Designing an antibody Fv against a bacterial ABM domain-containing protein

The target was a bacterial ABM domain-containing protein, or possibly one domain of it. The binding site spanned two helical stretches and their adjoining loops, a surface that mixed hydrophobic side chains with polar and charged ones.

Target sequence: MTITKRVTFIAKEGDEAKMKELLTAMVIPSKAEDGCILYDIYQYENNPRKFMAVETWRDEVALDGHKASAHYAVYKSSYEPFCDSKYSDELEILG

Starting Fv: VH: EVKLEESGGGLVQPGGSMKLSCVASGITLSKRLVSWVRQSPEKGLEWVAEIWNKKINYATHYAASVKGRFTISRDDSKSSVYLQMNNLRPEDTGIYYCTTSPSGDLVMDYWGQGTSLTVSS VL: DIVLTQSPASLAVSLGQRATISCRASESIGLGSLTFMNWFQQRPGQPPKLLIYAASSLESGVPARFSGSGSGTDFSLNIHPMEEDDTAMYFCQQYGLGSSTFGGGTKLEIK

The predicted pose of the binder on its target:
């Protein structure tokens, strides 16, 4: 059915602004995709190095389309120099 | 086969107005970002305006050289995009192309053949 | 505004050899931002045709002899081997959210 993901990023110390800019720039291109239901980026209030993306996609085909997109490819090649760690969780929506 | 067809160009006096149209076939235009790009010998290729799809609330952006004078719009039910051009100047002279981008990508993958605009006394 | 400077303005290359066209951006592209560097071919009397997007991705239907590379401020389009049909103008483009600019173009022809 729908697919919900949470992706957490820890920016390198001193690269918080670069990571923020890149992740913020992903919002409009991702929301423009036909199968995107939710795409929100957060920065932790008490930890400026920590960011979270929450995304919901209509189905696996929509998510695969996102991963195949040109904006995803640019993002993927761009964030590594600014990122200490990245990890994700798949979620079920409870309400 | 994908086809973008511009129309509405011609000769106009400085200070005049003109409306360009772009009609798409073979593609779902309503899901795409659509742009106008113009070309002249003096300035080469010049991005003019863009309009996003419904999911981004049809957001628009303009080059500084045309902001306030040009208005881009779309009618997805007619698979069409328009460029209303007011207070035309000689430097607006050129070939105007309609071009599209896949949903969310900043990539101009389809282009029309262009329509010619000449702004001259 | 990001200014794109292409070099050379004109290039003649023998059949079968390598053509290299450079595009230099006035600001860094791609690092810390989501800005696309794209390459176009334009034959006389035709609209631009997309060759390369996002610096190095080959557009569907474009021959593998075209390739793009670069990052930051320095980008290149390579054509190897050069063929007769490659005689055209070539343009680079940066495309960011809400704005875009093109390079001035490079005329490529057979030597």

All structures and binding outcomes here came from computational prediction, and none was measured. Binder residues carry HC (heavy chain) or LC (light chain), and residues without a prefix belong to the target. Numbering runs sequentially along each chain and follows no antibody scheme. Each round was made on, and compared with, the baseline: the best design up to that point.

Round 1. With glutamine in place of HC Lys55 (CDR-H2) and tryptophan in place of LC Leu34 (CDR-L1), the target was predicted to be held more weakly. The leucine had nestled among Leu22, Ala25, Met26, Pro29, His71, Val74 and Tyr75. Tryptophan reached only Ala25, Pro29 and His71, perhaps because it was too bulky to settle between the helices. Glutamine kept the contact with Ala32 but lost Glu33 and a hydrogen bond to the Cys36 backbone. The starting design remained the baseline.

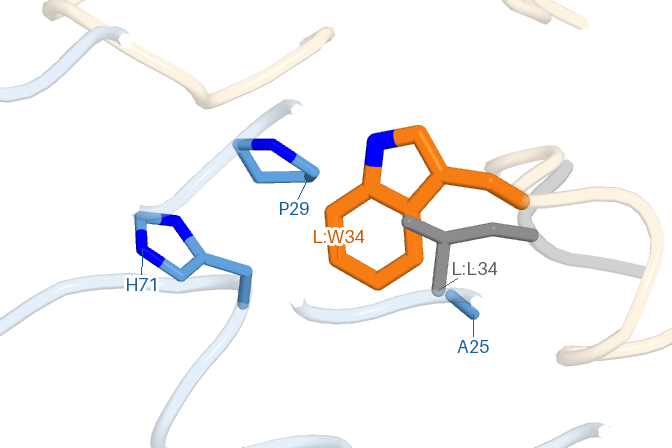
Tryptophan in place of LC Leu34 near Ala25, Pro29 and His71, with the old binder laid onto the new pose (old side chain gray, new orange, target residues blue). Dashes in these pictures mark polar contacts in a single prediction; the text counts only contacts that most of the models share.

Round 2. Given tyrosine in place of HC Gly104 (CDR-H3), tryptophan in place of LC Ser33 and tyrosine in place of LC Phe36, the binder was modelled as a far looser partner. The glycine backbone had hydrogen-bonded to His71, the serine had grazed Leu22 and Ser78, and the phenylalanine had rested on Ala70, His71 and Val74. All three replacements added bulk, so crowding was plausible, but no reliable pose emerged to confirm it.

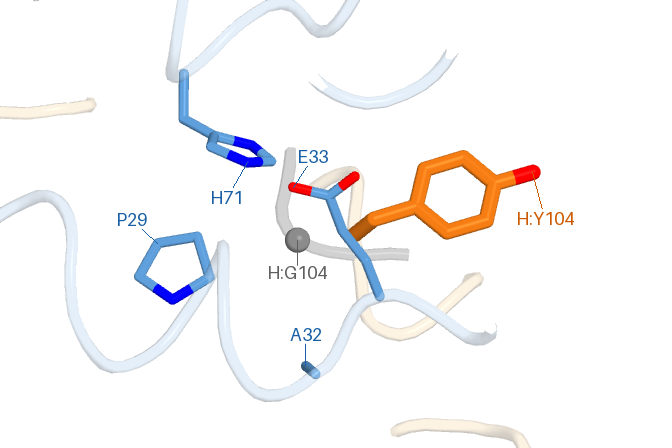
Tyrosine in place of HC Gly104, with Pro29, Ala32, Glu33 and His71.

Round 3. With arginine in place of HC Lys31 (CDR-H1) and glutamine in place of HC Ile56 (CDR-H2), the binder was expected to bind far worse. The lysine had formed a salt bridge with Asp34, and the isoleucine had lain against Ile28, Lys31 and Ala32. Arginine preserved the charge, whereas glutamine brought a polar amide to a largely greasy patch. That made glutamine the likelier culprit, although the pose was too uncertain to tell.

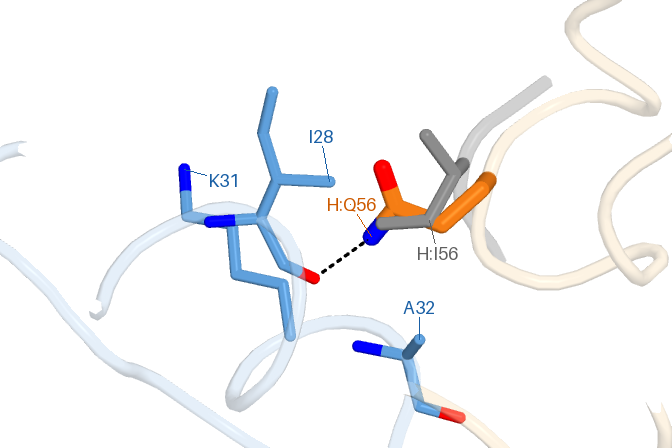
Glutamine in place of HC Ile56, with Ile28, Lys31 and Ala32.

Round 4. The predicted effect of lysine in place of LC Tyr53 (framework) and phenylalanine in place of LC Leu97 (CDR-L3) was much weaker binding. The tyrosine ring had covered Ala70, while lysine found no lasting contact. Phenylalanine touched Ile28 instead of the leucine's partners, Ala25 and Pro29. Either loss of nonpolar packing could have been responsible.

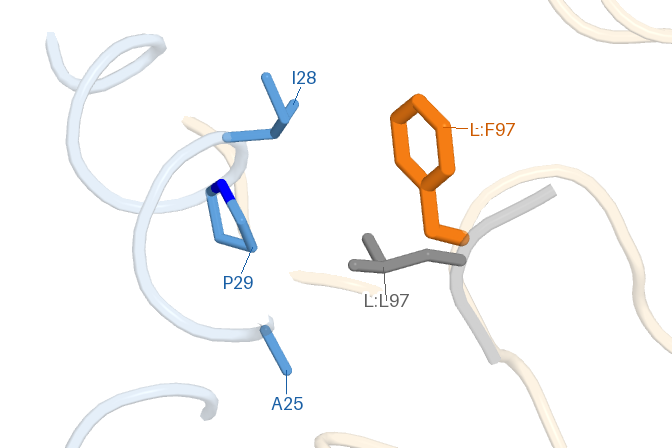
Phenylalanine in place of LC Leu97, with Ala25, Ile28 and Pro29.

Round 5. With phenylalanine in place of LC Leu31 (CDR-L1) and glycine in place of LC Leu97, the modelled hold on the target weakened. The new ring met Phe82 just as the leucine had. Glycine, having no side chain, gave up Ala25 and Pro29, which seemed the more probable cost.

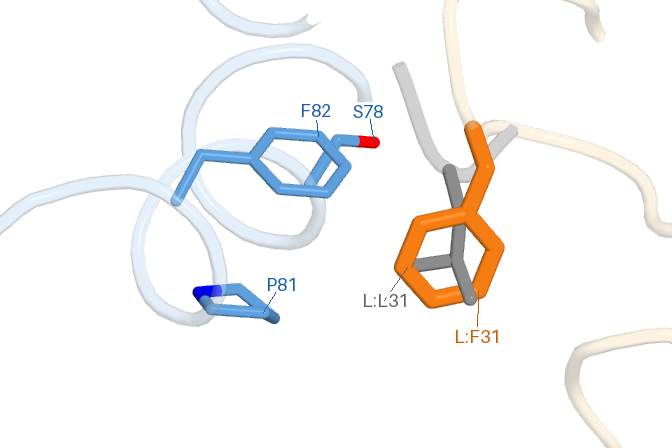
Phenylalanine in place of LC Leu31, with Ser78, Pro81 and Phe82.

Round 6. Leucine in place of HC Ile56 and isoleucine in place of LC Ser33 made the binder a much looser partner in the prediction. Leucine retained Ile28, Lys31 and Ala32, and the new isoleucine made no consistent contact. Elsewhere, LC Leu97 picked up Ile28, but HC Lys55 lost Glu33, LC Leu34 lost Met26, and the LC Gly30 backbone lost its hydrogen bond to Ser78. These scattered changes suggested that the loops had shifted.

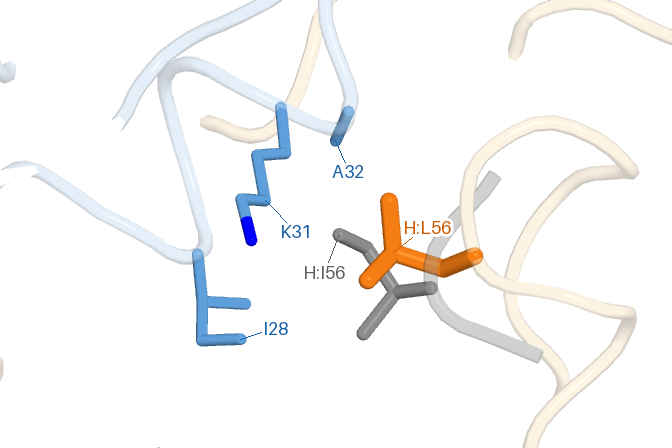
Leucine in place of HC Ile56, with Ile28, Lys31 and Ala32.

Round 7. With tyrosine in place of both LC Leu31 and LC Ala54 (CDR-L2), the binder was computed to bind far worse. LC Tyr31 stayed on Phe82, and LC Tyr54 pressed against Val74, which alanine had only brushed, and hydrogen-bonded to Ser77. However, LC Gly30 lost its bond to Ser78 and LC Leu34 left Tyr75. The rings may have gained their contacts at the expense of the surrounding fit.

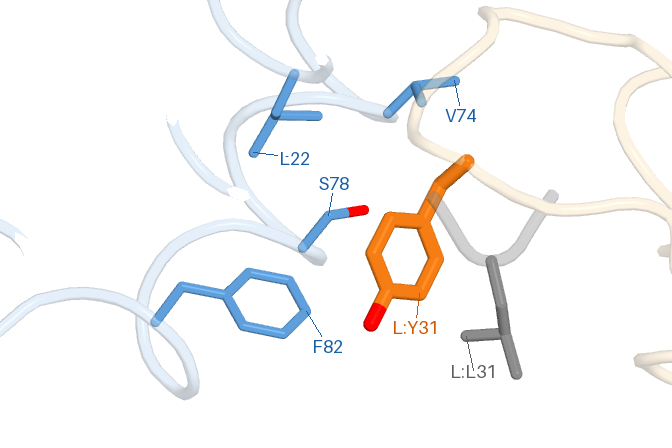
Tyrosine in place of LC Leu31 near Leu22, Val74, Ser78 and Phe82, with the old binder laid onto the new pose.

Round 8. The expected effect of tyrosine in place of HC Asn53 (CDR-H2) and asparagine in place of HC Asp105 (CDR-H3) was weaker binding. Tyrosine kept the hydrogen bond to the Ala32 backbone, while HC Lys55 traded packing for new backbone bonds. The aspartate had hydrogen-bonded to the backbone of Ala70 and His71 and to the His71 side chain, but asparagine only skimmed them. A carboxylate suits the exposed backbone NH groups at the start of a helix, so losing the charge probably mattered.

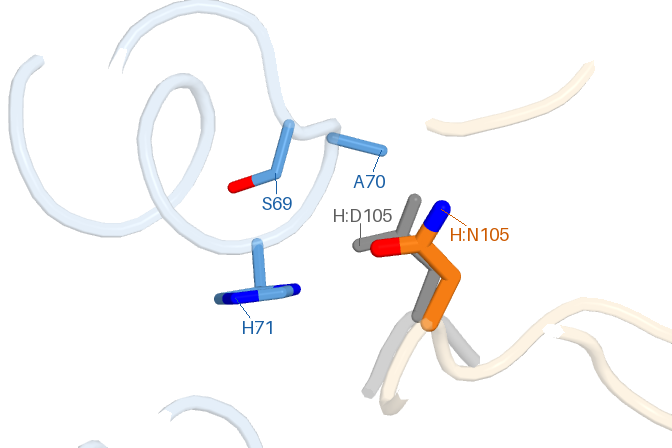
Asparagine in place of HC Asp105, with Ser69, Ala70 and His71.

Round 9. With aspartate in place of HC Gly104 and tyrosine in place of LC Leu34, the target was predicted to be held far more weakly. No dependable pose was found, so the fate of the glycine's bond to His71 and the leucine's hydrophobic contacts was unknown. Both replacements brought larger, more polar groups into closely fitted places, a possible cause.

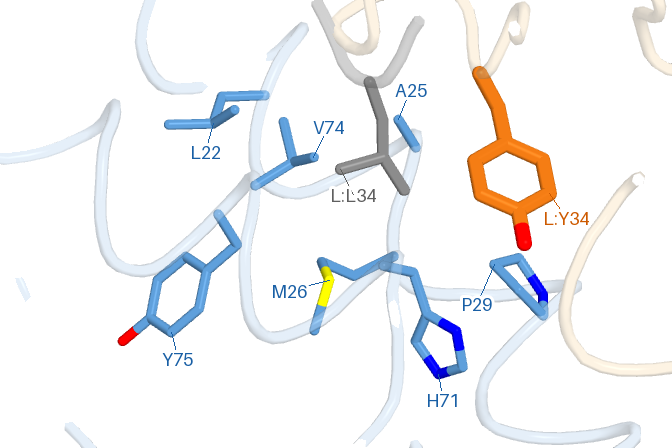
Tyrosine in place of LC Leu34, with Leu22, Ala25, Met26, Pro29, His71, Val74 and Tyr75.

Round 10. Proline in place of HC Ser103 (CDR-H3) and serine in place of LC Gly32 (CDR-L1) gave a tighter modelled partner. The glycine had only hovered near Glu21, whereas serine packed against it and formed a hydrogen bond, as suits a hydroxyl beside a carboxylate. Proline touched the target as lightly as its predecessor, around Ala32, Glu33 and His71. Both mutations may have stiffened their loops, and both entered the baseline.

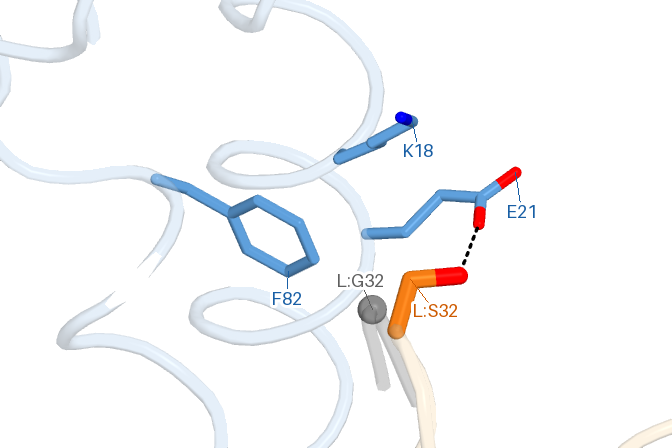
Serine in place of LC Gly32, with Lys18, Glu21 and Phe82.

Round 11. With alanine in place of LC Leu34 and lysine in place of LC Ser57 (CDR-L2), the binder was expected to bind worse. In this baseline the leucine contacted Ala25, Met26, Val74 and Tyr75, and alanine kept only Ala25. LC Ser32 also lost its bond to Glu21. Lysine reached Ala73, where serine had made no stable contact, but this apparently did not compensate. Neither mutation was kept from this round.

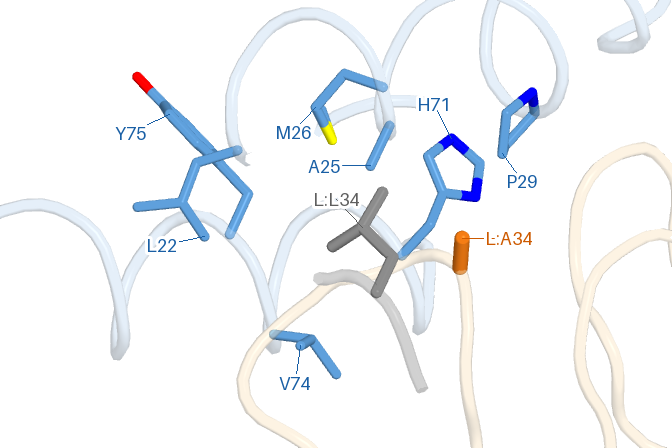
Alanine in place of LC Leu34, with Leu22, Ala25, Met26, Pro29, His71, Val74 and Tyr75.

Round 12. The computed effect of proline in place of LC Gly30, isoleucine in place of LC Leu31 and lysine in place of LC Ser57 was stronger binding. Lysine now lay across Ala73 and Val74 and hydrogen-bonded to Ser77, using both its hydrocarbon stem and its amine. CDR-L1 appeared to resettle: proline lost the glycine's faint touch on Ser78, isoleucine left Phe82 to graze Val74, and LC Ser33 gained Ala25. HC Pro103 and HC Asp105 gained Glu33 and Ser69, respectively. Although the bond to Glu21 and contacts with Met26 and Ile28 were lost, all three mutations were carried forward, their separate shares unknown.

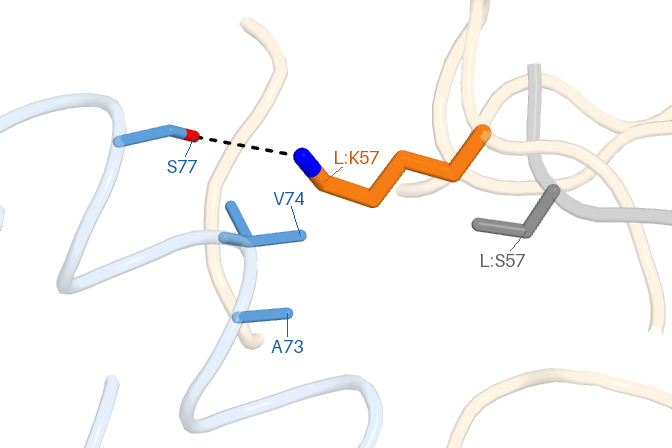
Lysine in place of LC Ser57, with Ala73, Val74 and Ser77.

Round 13. With leucine in place of both LC Ile31 and LC Ser32, the target was predicted to be held about equally tightly. LC Leu31 still only brushed Val74, but LC Leu32 reached Lys18, Glu21 and Phe82, and LC Leu34 regained Met26 and Val74. LC Ser33 bonded to Glu21 while giving up Ala25 and the His71 backbone, and HC Pro103 lost Glu33. Gains and losses seemed to cancel, and the baseline stood.

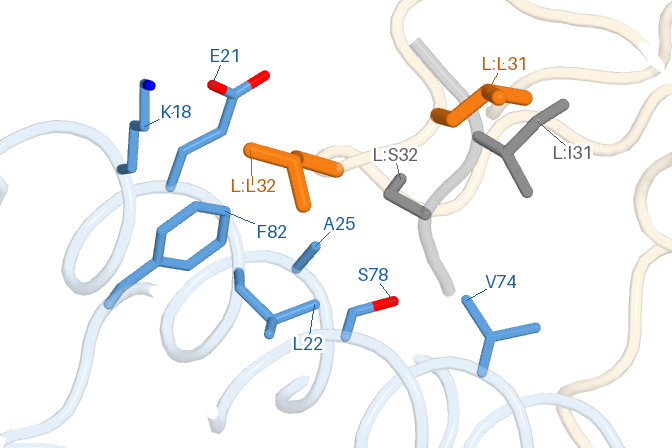
Leucine in place of LC Ser32 and LC Ile31, with Lys18, Glu21, Leu22, Ala25, Val74, Ser78 and Phe82.

Round 14. Serine in place of HC Gly104, asparagine in place of LC Leu34 and phenylalanine in place of LC Tyr53 yielded a far looser predicted partner. Asparagine retained Ala25 and Pro29, and phenylalanine retained Ala70. Serine leaned on Pro29 and Ala32 without the glycine's backbone bond to His71, and HC Pro103 lost Glu33. Even a small side chain may therefore have displaced CDR-H3, though the polar asparagine could also have contributed.

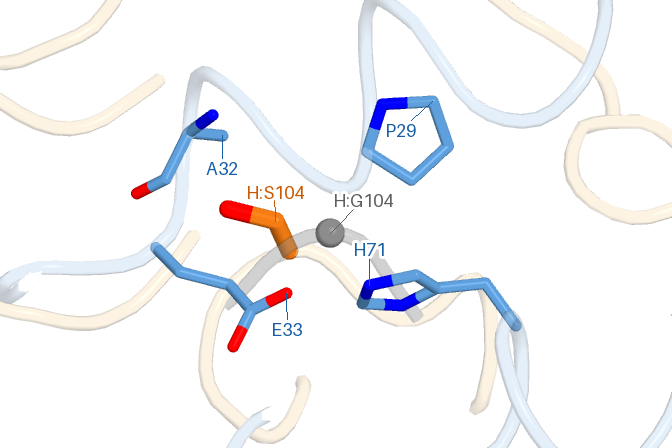
Serine in place of HC Gly104, with Pro29, Ala32, Glu33 and His71.

Round 15. With glycine in place of HC Pro103 and asparagine in place of HC Gly104, the binder was modelled to bind far worse. The new glycine lost Glu33, asparagine touched Ala32 instead of bonding to His71, and HC Asp105 slipped off Ser69. The loop probably needed the close approach or backbone angles that HC Gly104 allowed, and removing proline may have loosened it further.

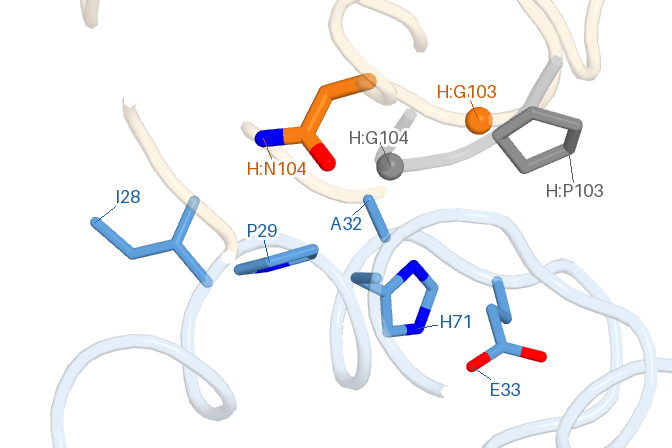
Asparagine in place of HC Gly104 and glycine in place of HC Pro103, with Ile28, Pro29, Ala32, Glu33 and His71.

Round 16. The expected effect of asparagine in place of HC Lys31, methionine in place of HC Asp105 and lysine in place of LC Tyr53 was much weaker binding. No trustworthy pose resulted. Chemically, the mutations removed the charge paired with Asp34, the carboxylate bonded to Ala70 and His71, and the ring over Ala70. The last two losses echoed rounds 8 and 4.

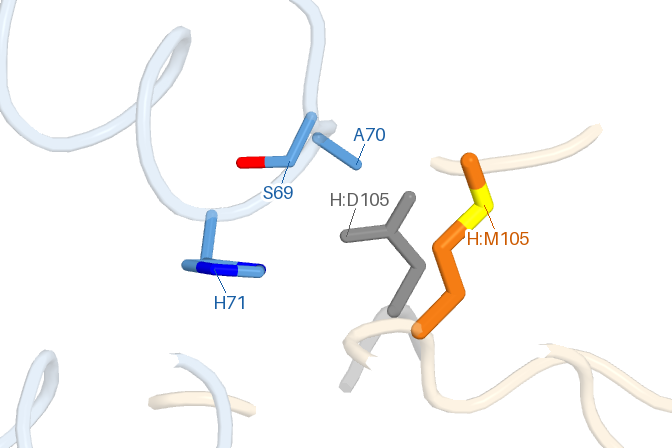
Methionine in place of HC Asp105, with Ser69, Ala70 and His71.

Round 17. With asparagine in place of HC Lys31 and alanine in place of LC Leu34, the target was predicted to be held more tightly, and both mutations joined the baseline. The contacts did not explain this: asparagine barely reached Asp34, ending the salt bridge, and alanine kept Ala25 but lost Pro29. The leucine had already left Met26, Val74 and Tyr75, so shortening it may have cost less than in round 11.

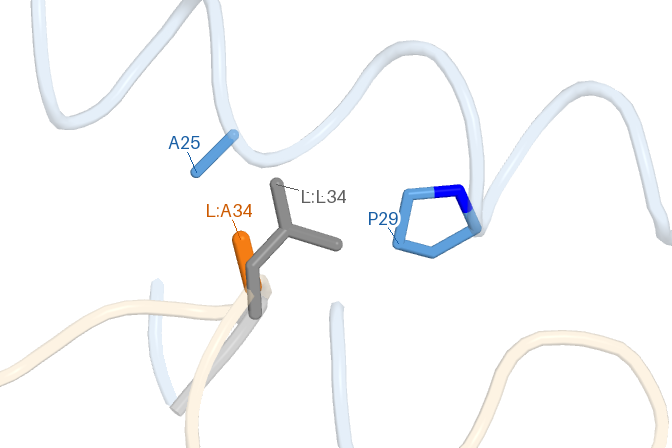
Alanine in place of LC Leu34, with Ala25 and Pro29.

The round 17 design was the best overall, with a confidently modelled interface and far better predicted binding than the start. It carried HC Asn31 and HC Pro103, together with LC Pro30, LC Ile31, LC Ser32, LC Ala34 and LC Lys57.

Final Fv: VH: EVKLEESGGGLVQPGGSMKLSCVASGITLSNRLVSWVRQSPEKGLEWVAEIWNKKINYATHYAASVKGRFTISRDDSKSSVYLQMNNLRPEDTGIYYCTTSPPGDLVMDYWGQGTSLTVSS VL: DIVLTQSPASLAVSLGQRATISCRASESIPISSATFMNWFQQRPGQPPKLLIYAASKLESGVPARFSGSGSGTDFSLNIHPMEEDDTAMYFCQQYGLGSSTFGGGTKLEIK

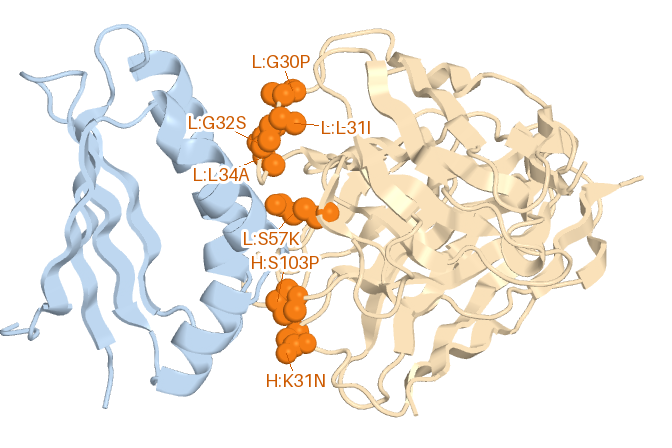
The final complex, with the target pale blue, the binder pale orange and side chains that differ from the start as orange spheres.

Because mutations always came in groups, the preferences at single positions remained inferences. In CDR-H3, the predictions favored HC Pro103 against Glu33, glycine at HC 104 for its backbone bond to His71, and aspartate at HC 105 to bond with Ala70 and His71. In CDR-H2, they favored keeping HC Trp52 and HC Ile56 as nonpolar cover around Ala32, with HC Asn53 and HC Lys55 bonding to the backbone of Ala32 and Cys36.

On the light chain, they favored the aromatic LC Phe36 and LC Tyr53 over Ala70, the aliphatic LC Leu97 by Ile28, and the long LC Lys57 across Ala73 and Val74 to Ser77. Small residues suited the final CDR-L1, with LC Ser33 bonding to the His71 backbone and LC Ala34 on Ala25, although alanine succeeded only after the loop had changed. The Asp34 salt bridge and the Phe82 contact were dispensable.

The predictions argued against any replacement tried for HC Gly104 or HC Asp105, bulky residues at LC 33, aromatic or polar ones at LC 34, and lysine at LC 53. Overall, they favored hydrogen bonds to the target's backbone and compact packing along its helices over added bulk.